This site on a tail fiber protein from Kleczkowskavirus poses a problem of mixed chemistry. A binder has to cover greasy side chains on strands and loops while also satisfying an acid, hydroxyl groups, a histidine and exposed backbone. Burying a polar group without a partner can cost as much as covering a nonpolar one gains.

Target sequence: MDIQGALFTNQNATGNGNAVSLLSGGQYIFDVAGTFGGTTVKLQRLASDKATWIDVGSDASFTAAGHVLVTLSAGQYRAVSTGGAPAGIYSSLRSAF

Starting binder, a 92-residue minibinder: SSSSAAPTEADLRKAVKLAIKSIRKVIKIAQKKQQAASSSPGGAAKFEEFKAKLREYLDTVDLQISQYEAQGADPELLQKAKDLKAKLEAFL

Computed backbone of the complex, before any changes:
């Protein structure tokens, strides 16, 4: 189907999710579901140095479940959960429009 | 009845604001697609494809709004989201 990449699959602790590669730029849906327990889940892009992960922006940051349209360039992306006690977090990027 | 695991009012407010921003972005995309469709050969067919994706997105928005409302999100913010959803529905 159209799942471009799972960022978190049943994440039960803070930390970094799986890196996914977007082969083309465009419109995507960034979604996060699960029990946040006070965590913040945000989308990051790998910088050109291949080592630094840069926040995509405040529009791609959740403290409760949701879905948002994001405009992304090609590159590698991951989600990060920071703070709190997350449980059962699922997150993905899907191509849209 | 939910307690410590439930999102706070601040969390819900942020979530609804993100949804509003997202819907506004999709409205801008829909406006551009509609304009292009009226000025290009084959554009009507491409706009019908876009509408199918738009219907899927709007179904997701409906679920989001219902969930935020059930969790006690600010009704004024929810109304803004509902108004924007209606504007987006007008492209169908």
């Amino acid at each position: 189907m159209d799942i471009q990449g799972a960022l978190f699959t049943n994440q039960n602790a803070t930390g970094n999710g799986n890196a996914v590669s977007l082969l083309s730029g465009g419109q995507y849906i960034f979604d996060v579901a699960g029990t946040f327990g006070g965590t913040t889940v945000k989308l990051q892009r790998l910088a050109s140095d291949k080592a630094t992960w840069i926040d995509v922006g405040s529009d791609a940051s959740f403290t409760a479940a949701g879905h948002v349209l994001v405009t992304l360039s090609a590159g590698q992306y991951r989600a990060v959960s920071t703070g709190g006690a997350p449980a059962g977090i699922y997150s993905s990027l899907r191509s849209a429009f | 009845s939910s307690s410590s695991a439930a999102p706070t009012e601040a969390d819900l407010r942020k979530a609804v604001k993100l949804a509003i921003k997202s819907i506004r972005k999709v409205i801008k995309i829909a406006q551009k697609k509609q304009q292009a469709a009226s000025s290009s050969p084959g554009g009507a067919a491409k706009f019908e494809e876009f509408k199918a994706k738009l219907r899927e997105y709007l179904d997701t928005v409906d679920l989001q709004i219902s969930q935020y409302e059930a969790q006690g999100a600010d009704p004024e913010l929810l109304q803004k989201a509902k108004d924007l959803k209606a504007k987006l529905e007008a492209f169908l």

The binder's first helix runs along the target's Asp59 to Thr63 loop and its Val68 and Leu69. The second reaches the target's His67, and both meet its terminal Phe97. All structures and effects described here are computed predictions, plausible but not verified by measurement. Each candidate is compared with the parent, the best design so far.

## Candidate 1

For Asp11→Met/Ser22→Arg, the predicted call is much worse. In the parent's first helix, Asp11 hydrogen-bonds to the target's Thr63, while Ser22 nestles against its Val68 and Leu69 and bonds to the Leu69 backbone. The candidate cannot be placed reliably. Methionine lacks aspartate's oxygens and arginine may be too large, so either could be responsible.

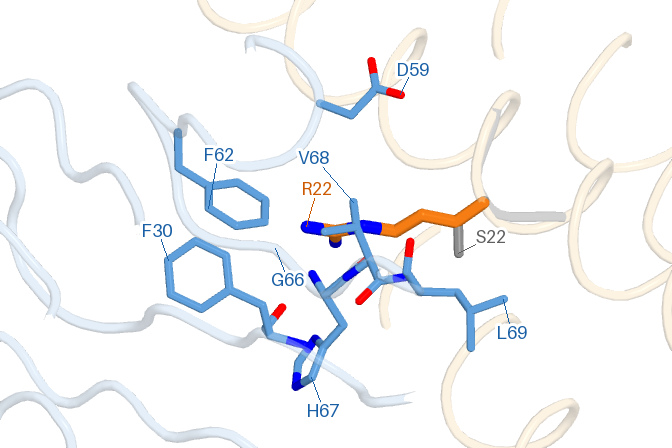
Ser22→Arg, overlaid on the parent's pose near the target's Val68 and Leu69, with the old side chain gray, the new one orange and target residues blue. The close-ups each come from a single predicted structure, whose polar contacts are dashed; the text counts only contacts that most of the models share.

## Candidate 2

With Leu54→Tyr, modelled binding drops sharply. Both side chains reach from the second helix to the target's Phe97, and new hydrogen bonds even appear elsewhere. The contacts do not explain the loss, though the larger ring may fit poorly.

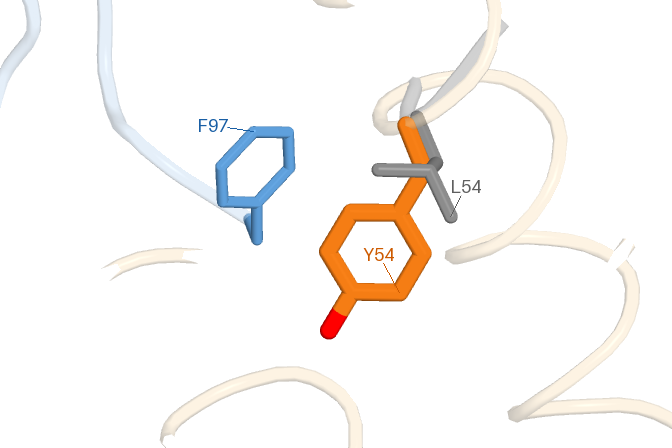
Leu54→Tyr beside the target's Phe97, with the parent overlaid on the candidate's pose.

## Candidate 3

The computed outcome of Leu18→Asp is a loss of engagement. Leucine, in the first helix, lies against the target's Asp59 and Phe62, whereas aspartate only grazes this area. The mutation probably sacrifices nonpolar cover and brings two negative charges together.

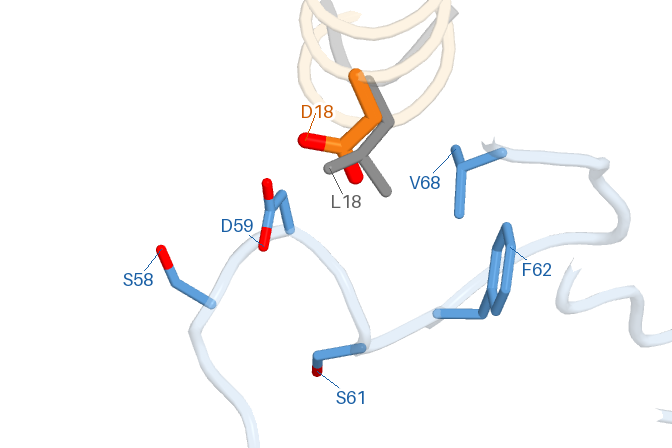
Leu18→Asp near the target's Asp59, Phe62 and Val68.

## Candidate 4

The Ser22→Phe/Leu54→Val variant is predicted to associate far less readily than the parent. No dependable pose emerges. A ring may crowd the target's Val68 and Leu69 where serine fits, and valine may fall short of its Phe97, but the two effects cannot be separated.

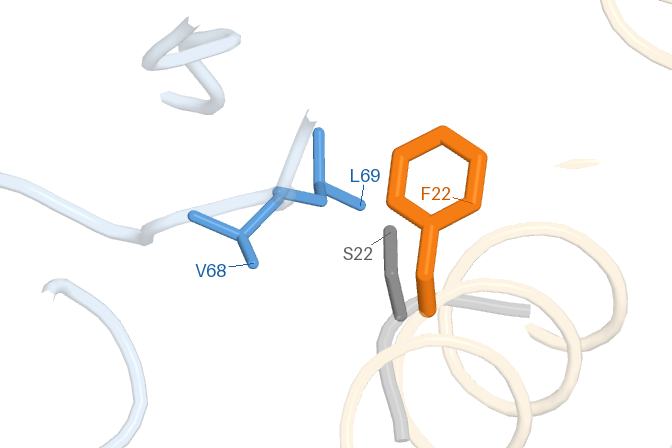
Ser22→Phe beside the target's Val68 and Leu69.

## Candidate 5

For Leu18→Tyr/Phe50→Tyr, the predicted call is much worse. In the parent, Leu18 covers the target's Phe62, and Phe50, in the second helix, meets its Phe97. The candidate's placement is uncertain. Both mutations add a hydroxyl to a greasy contact, and the first also adds bulk.

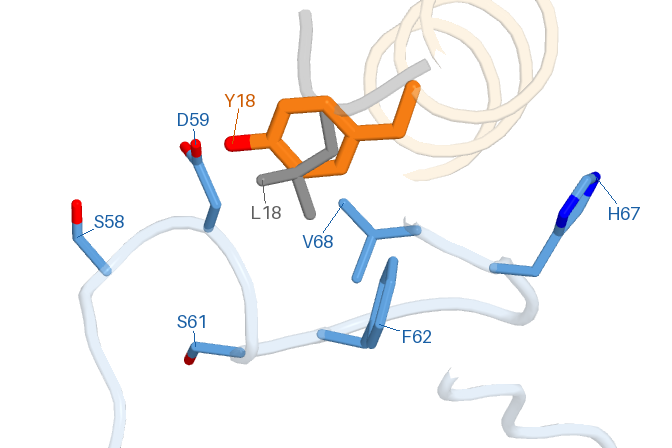
Leu18→Tyr near the target's Asp59, Phe62 and Val68.

## Candidate 6

With Lys53→Glu, modelled binding rises. Lysine, in the second helix, simply leans on the target's Phe97. Glutamate keeps that contact, touches the neighboring Ala96 and hydrogen-bonds to the Phe97 backbone, which plausibly accounts for the gain. This candidate becomes the parent.

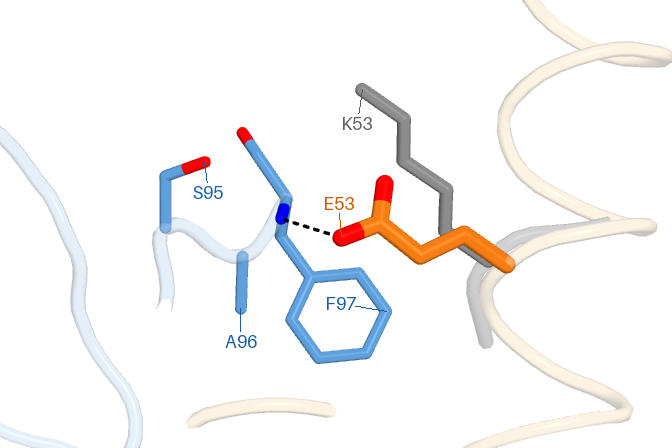
Lys53→Glu beside the target's Ala96 and Phe97.

## Candidate 7

The computed outcome of Lys21→Val/Glu53→Met is a large loss. Valine, in the first helix, gives up lysine's salt bridge to the target's Asp59 and makes no lasting contact. Methionine still touches the target's Phe97 but loses the backbone bond. Two polar links vanish together, so their shares are unknown.

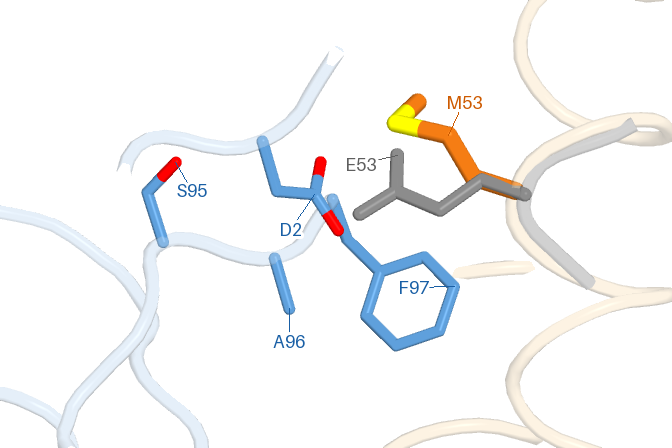
Glu53→Met beside the target's Ala96 and Phe97.

## Candidate 8

The Leu18→Ser variant is predicted to associate less readily than the parent. Serine finds a hydrogen bond to the backbone of the target's His67 but abandons its Asp59 and Phe62, and the binder's Ser22 stops pressing on the target's Leu69. Since uncharged serine also loses ground, missing nonpolar bulk is the likely theme shared with aspartate.

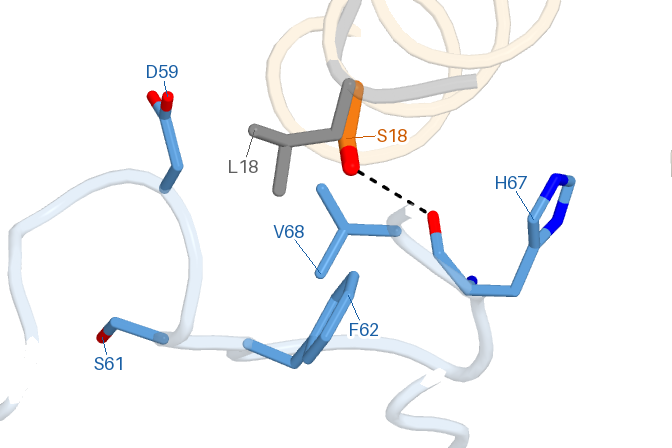
Leu18→Ser near the target's Phe62, His67 and Val68.

## Candidate 9

For Thr60→Ile/Gln64→His, the predicted call is better. Both lie in the second helix. Threonine only brushes the target's Arg94, whereas isoleucine settles against its His67. Histidine preserves glutamine's contacts with the target's Gly66 and His67, including the hydrogen bond. Fuller cover of His67 may be the benefit, though neither mutation is tested alone. Both pass into the new parent.

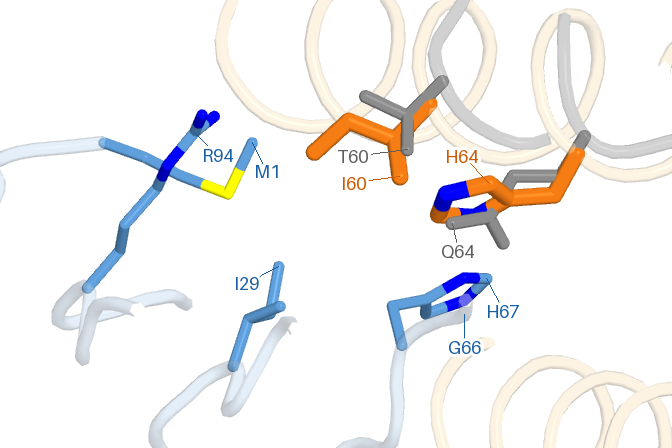
Thr60→Ile/Gln64→His around the target's Gly66, His67 and Arg94.

## Candidate 10

With Ser22→Thr, modelled binding drops. Threonine keeps serine's bond to the target's Leu69 backbone and adds contact with its His67. Despite further new contacts, the binder's Lys14 loses its bonds to the target's Ser61, and its Lys25 loses one to the Leu69 backbone. The extra methyl group may shift how the helix sits.

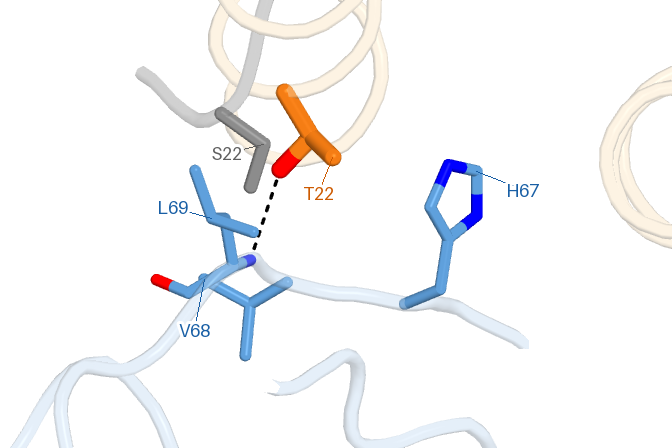
Ser22→Thr against the target's His67, Val68 and Leu69.

## Candidate 11

The computed outcome of Lys25→Gln is essentially no change. Lysine, in the first helix, rests on the target's Leu69 and bonds to its backbone, while glutamine hardly reaches it. That contact appears dispensable, and the parent stays.

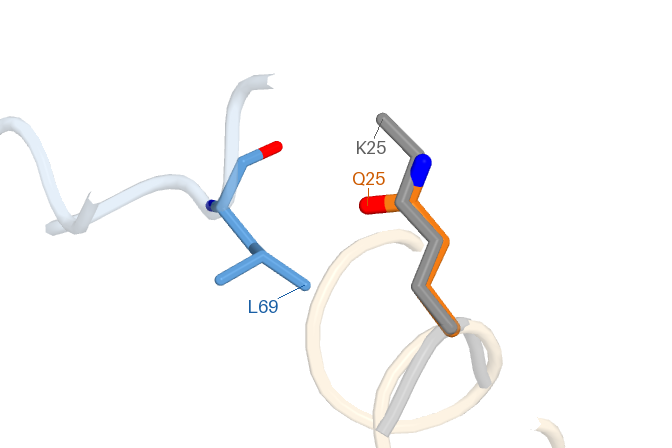
Lys25→Gln beside the target's Leu69.

## Candidate 12

The Leu12→Ser/Ser22→Thr variant is predicted to associate less readily than the parent. Position 12, in the first helix, goes from no stable contact to skimming the target's Ala64. Threonine keeps the backbone bond but trades packing against the target's Val68 and Leu69 for His67. The binder's Lys14 and Lys21 lose their polar links to the target's Ser61 and Asp59. Threonine alone could explain the decline.

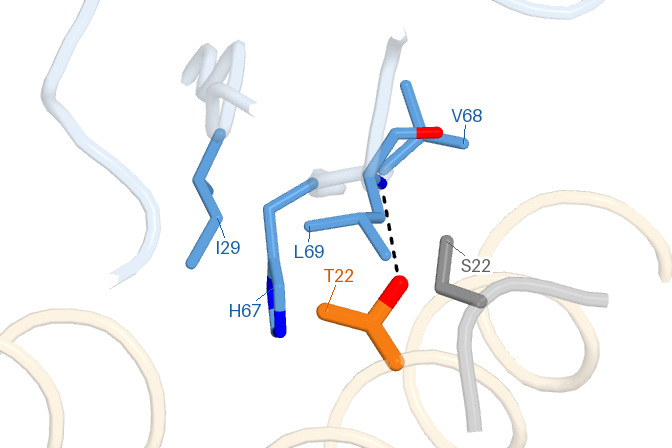
Ser22→Thr near the target's Ile29, His67, Val68 and Leu69.

## Candidate 13

For Glu56→Gln, the predicted call is no difference. Glutamate, in the second helix, has no persistent partner, while glutamine bonds to the backbone of the target's Met1. A bond to a probably mobile chain end may be worth little, and the mutation is not kept.

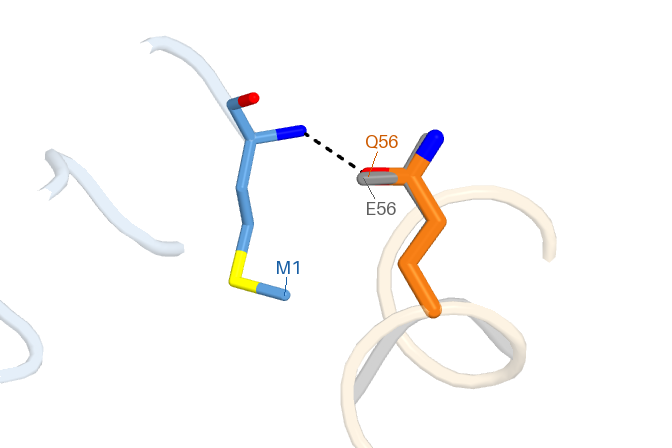
Glu56→Gln beside the target's Met1.

## Candidate 14

With Tyr68→Asn, modelled binding drops. Both residues bond from the second helix to the backbone of the target's Ala65. Elsewhere contacts rearrange, and the binder's Lys14 loses a bond to the target's Ser61. The shorter side chain may need a different seating to reach the same partner.

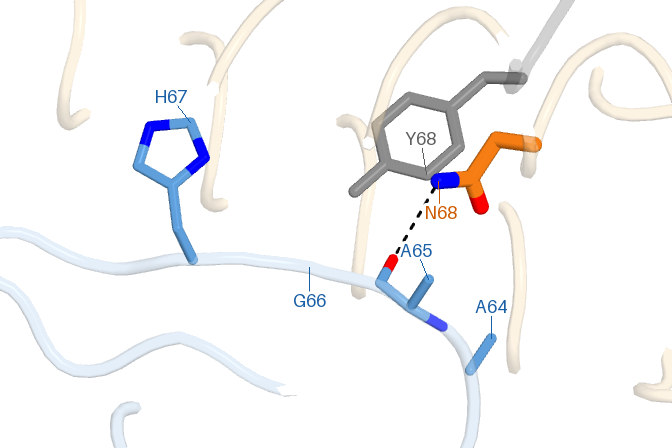
Tyr68→Asn near the target's Ala65, Gly66 and His67.

## Candidate 15

The computed outcome of Ala19→Thr/Ser22→Thr is a loss. Position 19, in the first helix, firms up a faint contact with the target's His67. Thr22 touches the target's His67 to Leu69 but lacks serine's backbone bond. As in the other Thr22 candidates, the binder's Lys14 lets go of the target's Ser61, suggesting a common cause.

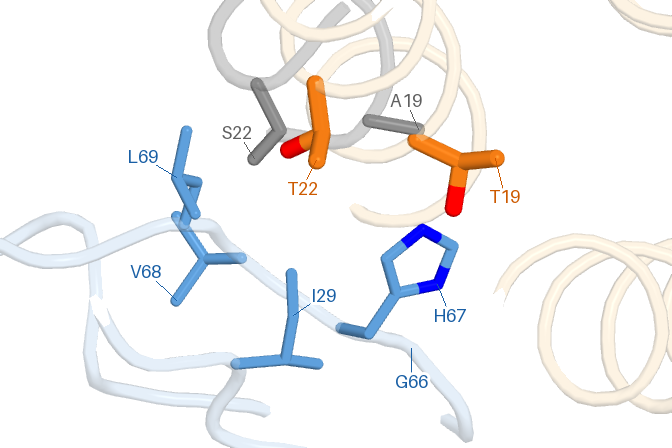
Ala19→Thr/Ser22→Thr along the target's His67, Val68 and Leu69.

## Candidate 16

The Phe50→Arg/Tyr68→Phe variant is predicted to associate far less readily than the parent. Arginine stays on the target's Phe97 and adds a backbone bond, but puts a charge among nonpolar groups. Phenylalanine touches the target's Gly66 yet has no hydroxyl for its Ala65. The binder's Lys14 and Lys25 also lose hydrogen bonds. Either mutation could drive the decline.

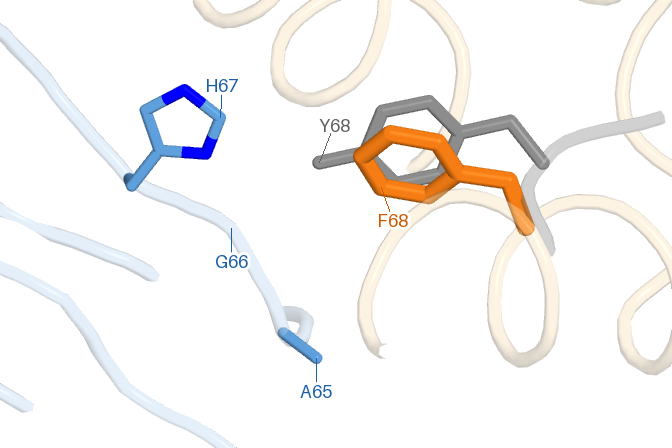
Tyr68→Phe near the target's Ala65, Gly66 and His67.

## Candidate 17

For Ser4→Gly/Ala19→Thr, the predicted call is no difference. Position 4, in the binder's opening loop, only skims the target around Thr35 with either residue. Thr19 again sits against the target's His67 without evident benefit, so the parent stays.

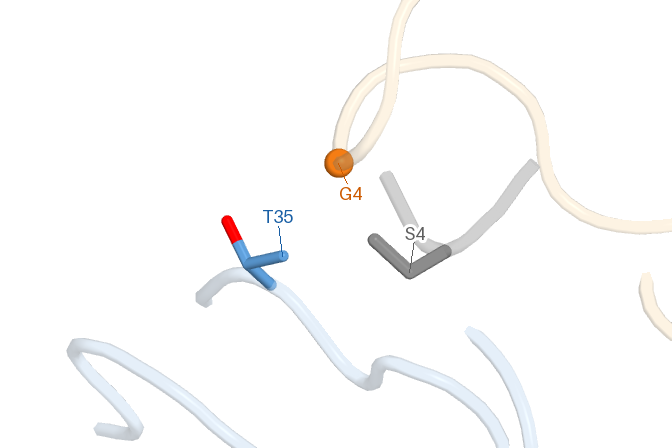
Ser4→Gly near the target's Thr35, with the parent overlaid on the candidate's pose.

## Candidate 18

With Ala19→Thr/Pro41→Gly, modelled binding holds steady. Thr19 meets the target's His67, and position 41, in a binder loop, makes no lasting contact before or after. The binder's Tyr68 loses its bond to the target's Ala65, so that bond alone probably does not explain tyrosine's value. Neither mutation is kept.

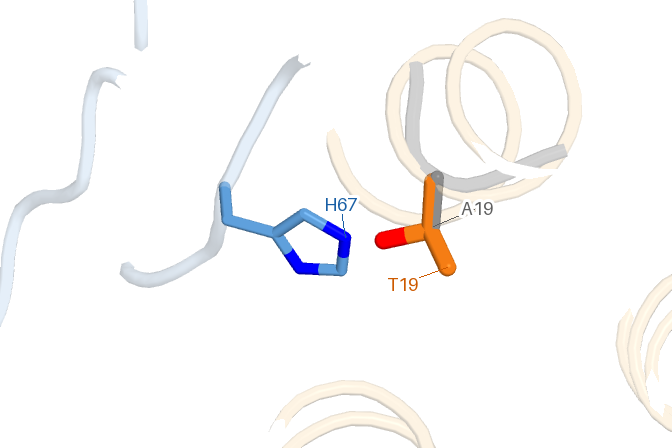
Ala19→Thr beside the target's His67.

## What the target asks of a binder

The best design is candidate 9, which carries Lys53→Glu/Thr60→Ile/Gln64→His. It is predicted to bind better than the starting design, with a confidently modelled interface.

Final sequence: SSSSAAPTEADLRKAVKLAIKSIRKVIKIAQKKQQAASSSPGGAAKFEEFKAELREYLDIVDLHISQYEAQGADPELLQKAKDLKAKLEAFL

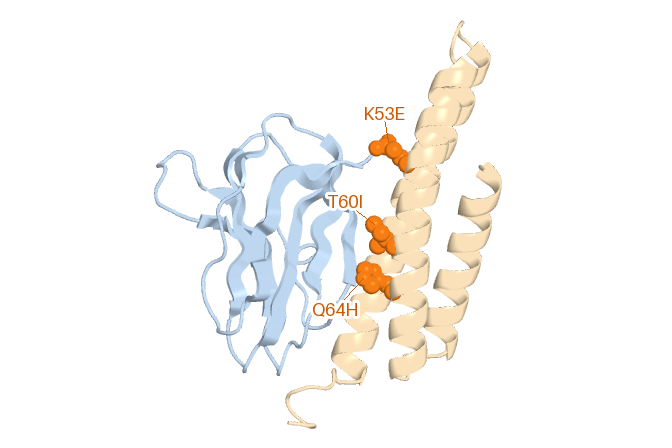
The final complex, with the target pale blue, the binder pale orange and the side chains that differ from the start as orange spheres.

On the first helix, the predictions favor a medium-sized nonpolar residue, Leu18, over the target's Phe62 and Val68, and a very small hydrogen-bonding one, Ser22, against its Leu69. The binder's Asp11, Lys14 and Lys21 supply polar partners for the target's Thr63, Ser61 and Asp59, although none is tested individually.

On the second helix, they favor Glu53 bonding to the backbone of the target's Phe97, whose ring has nonpolar company in the binder's Phe50 and Tyr57, along with Val26 from the first helix. They also favor Ile60 and His64 together around the target's His67, and tyrosine at binder position 68.

The predictions argue against small polar residues at binder position 18, anything larger than serine at 22, tyrosine at 54 and asparagine at 68. The substitutions tried at binder positions 4, 19, 25, 41 and 56 appear to matter little. Extra contacts are no guarantee of better predicted binding, especially when they come with the loss of existing ones, such as those to the target's Ser61.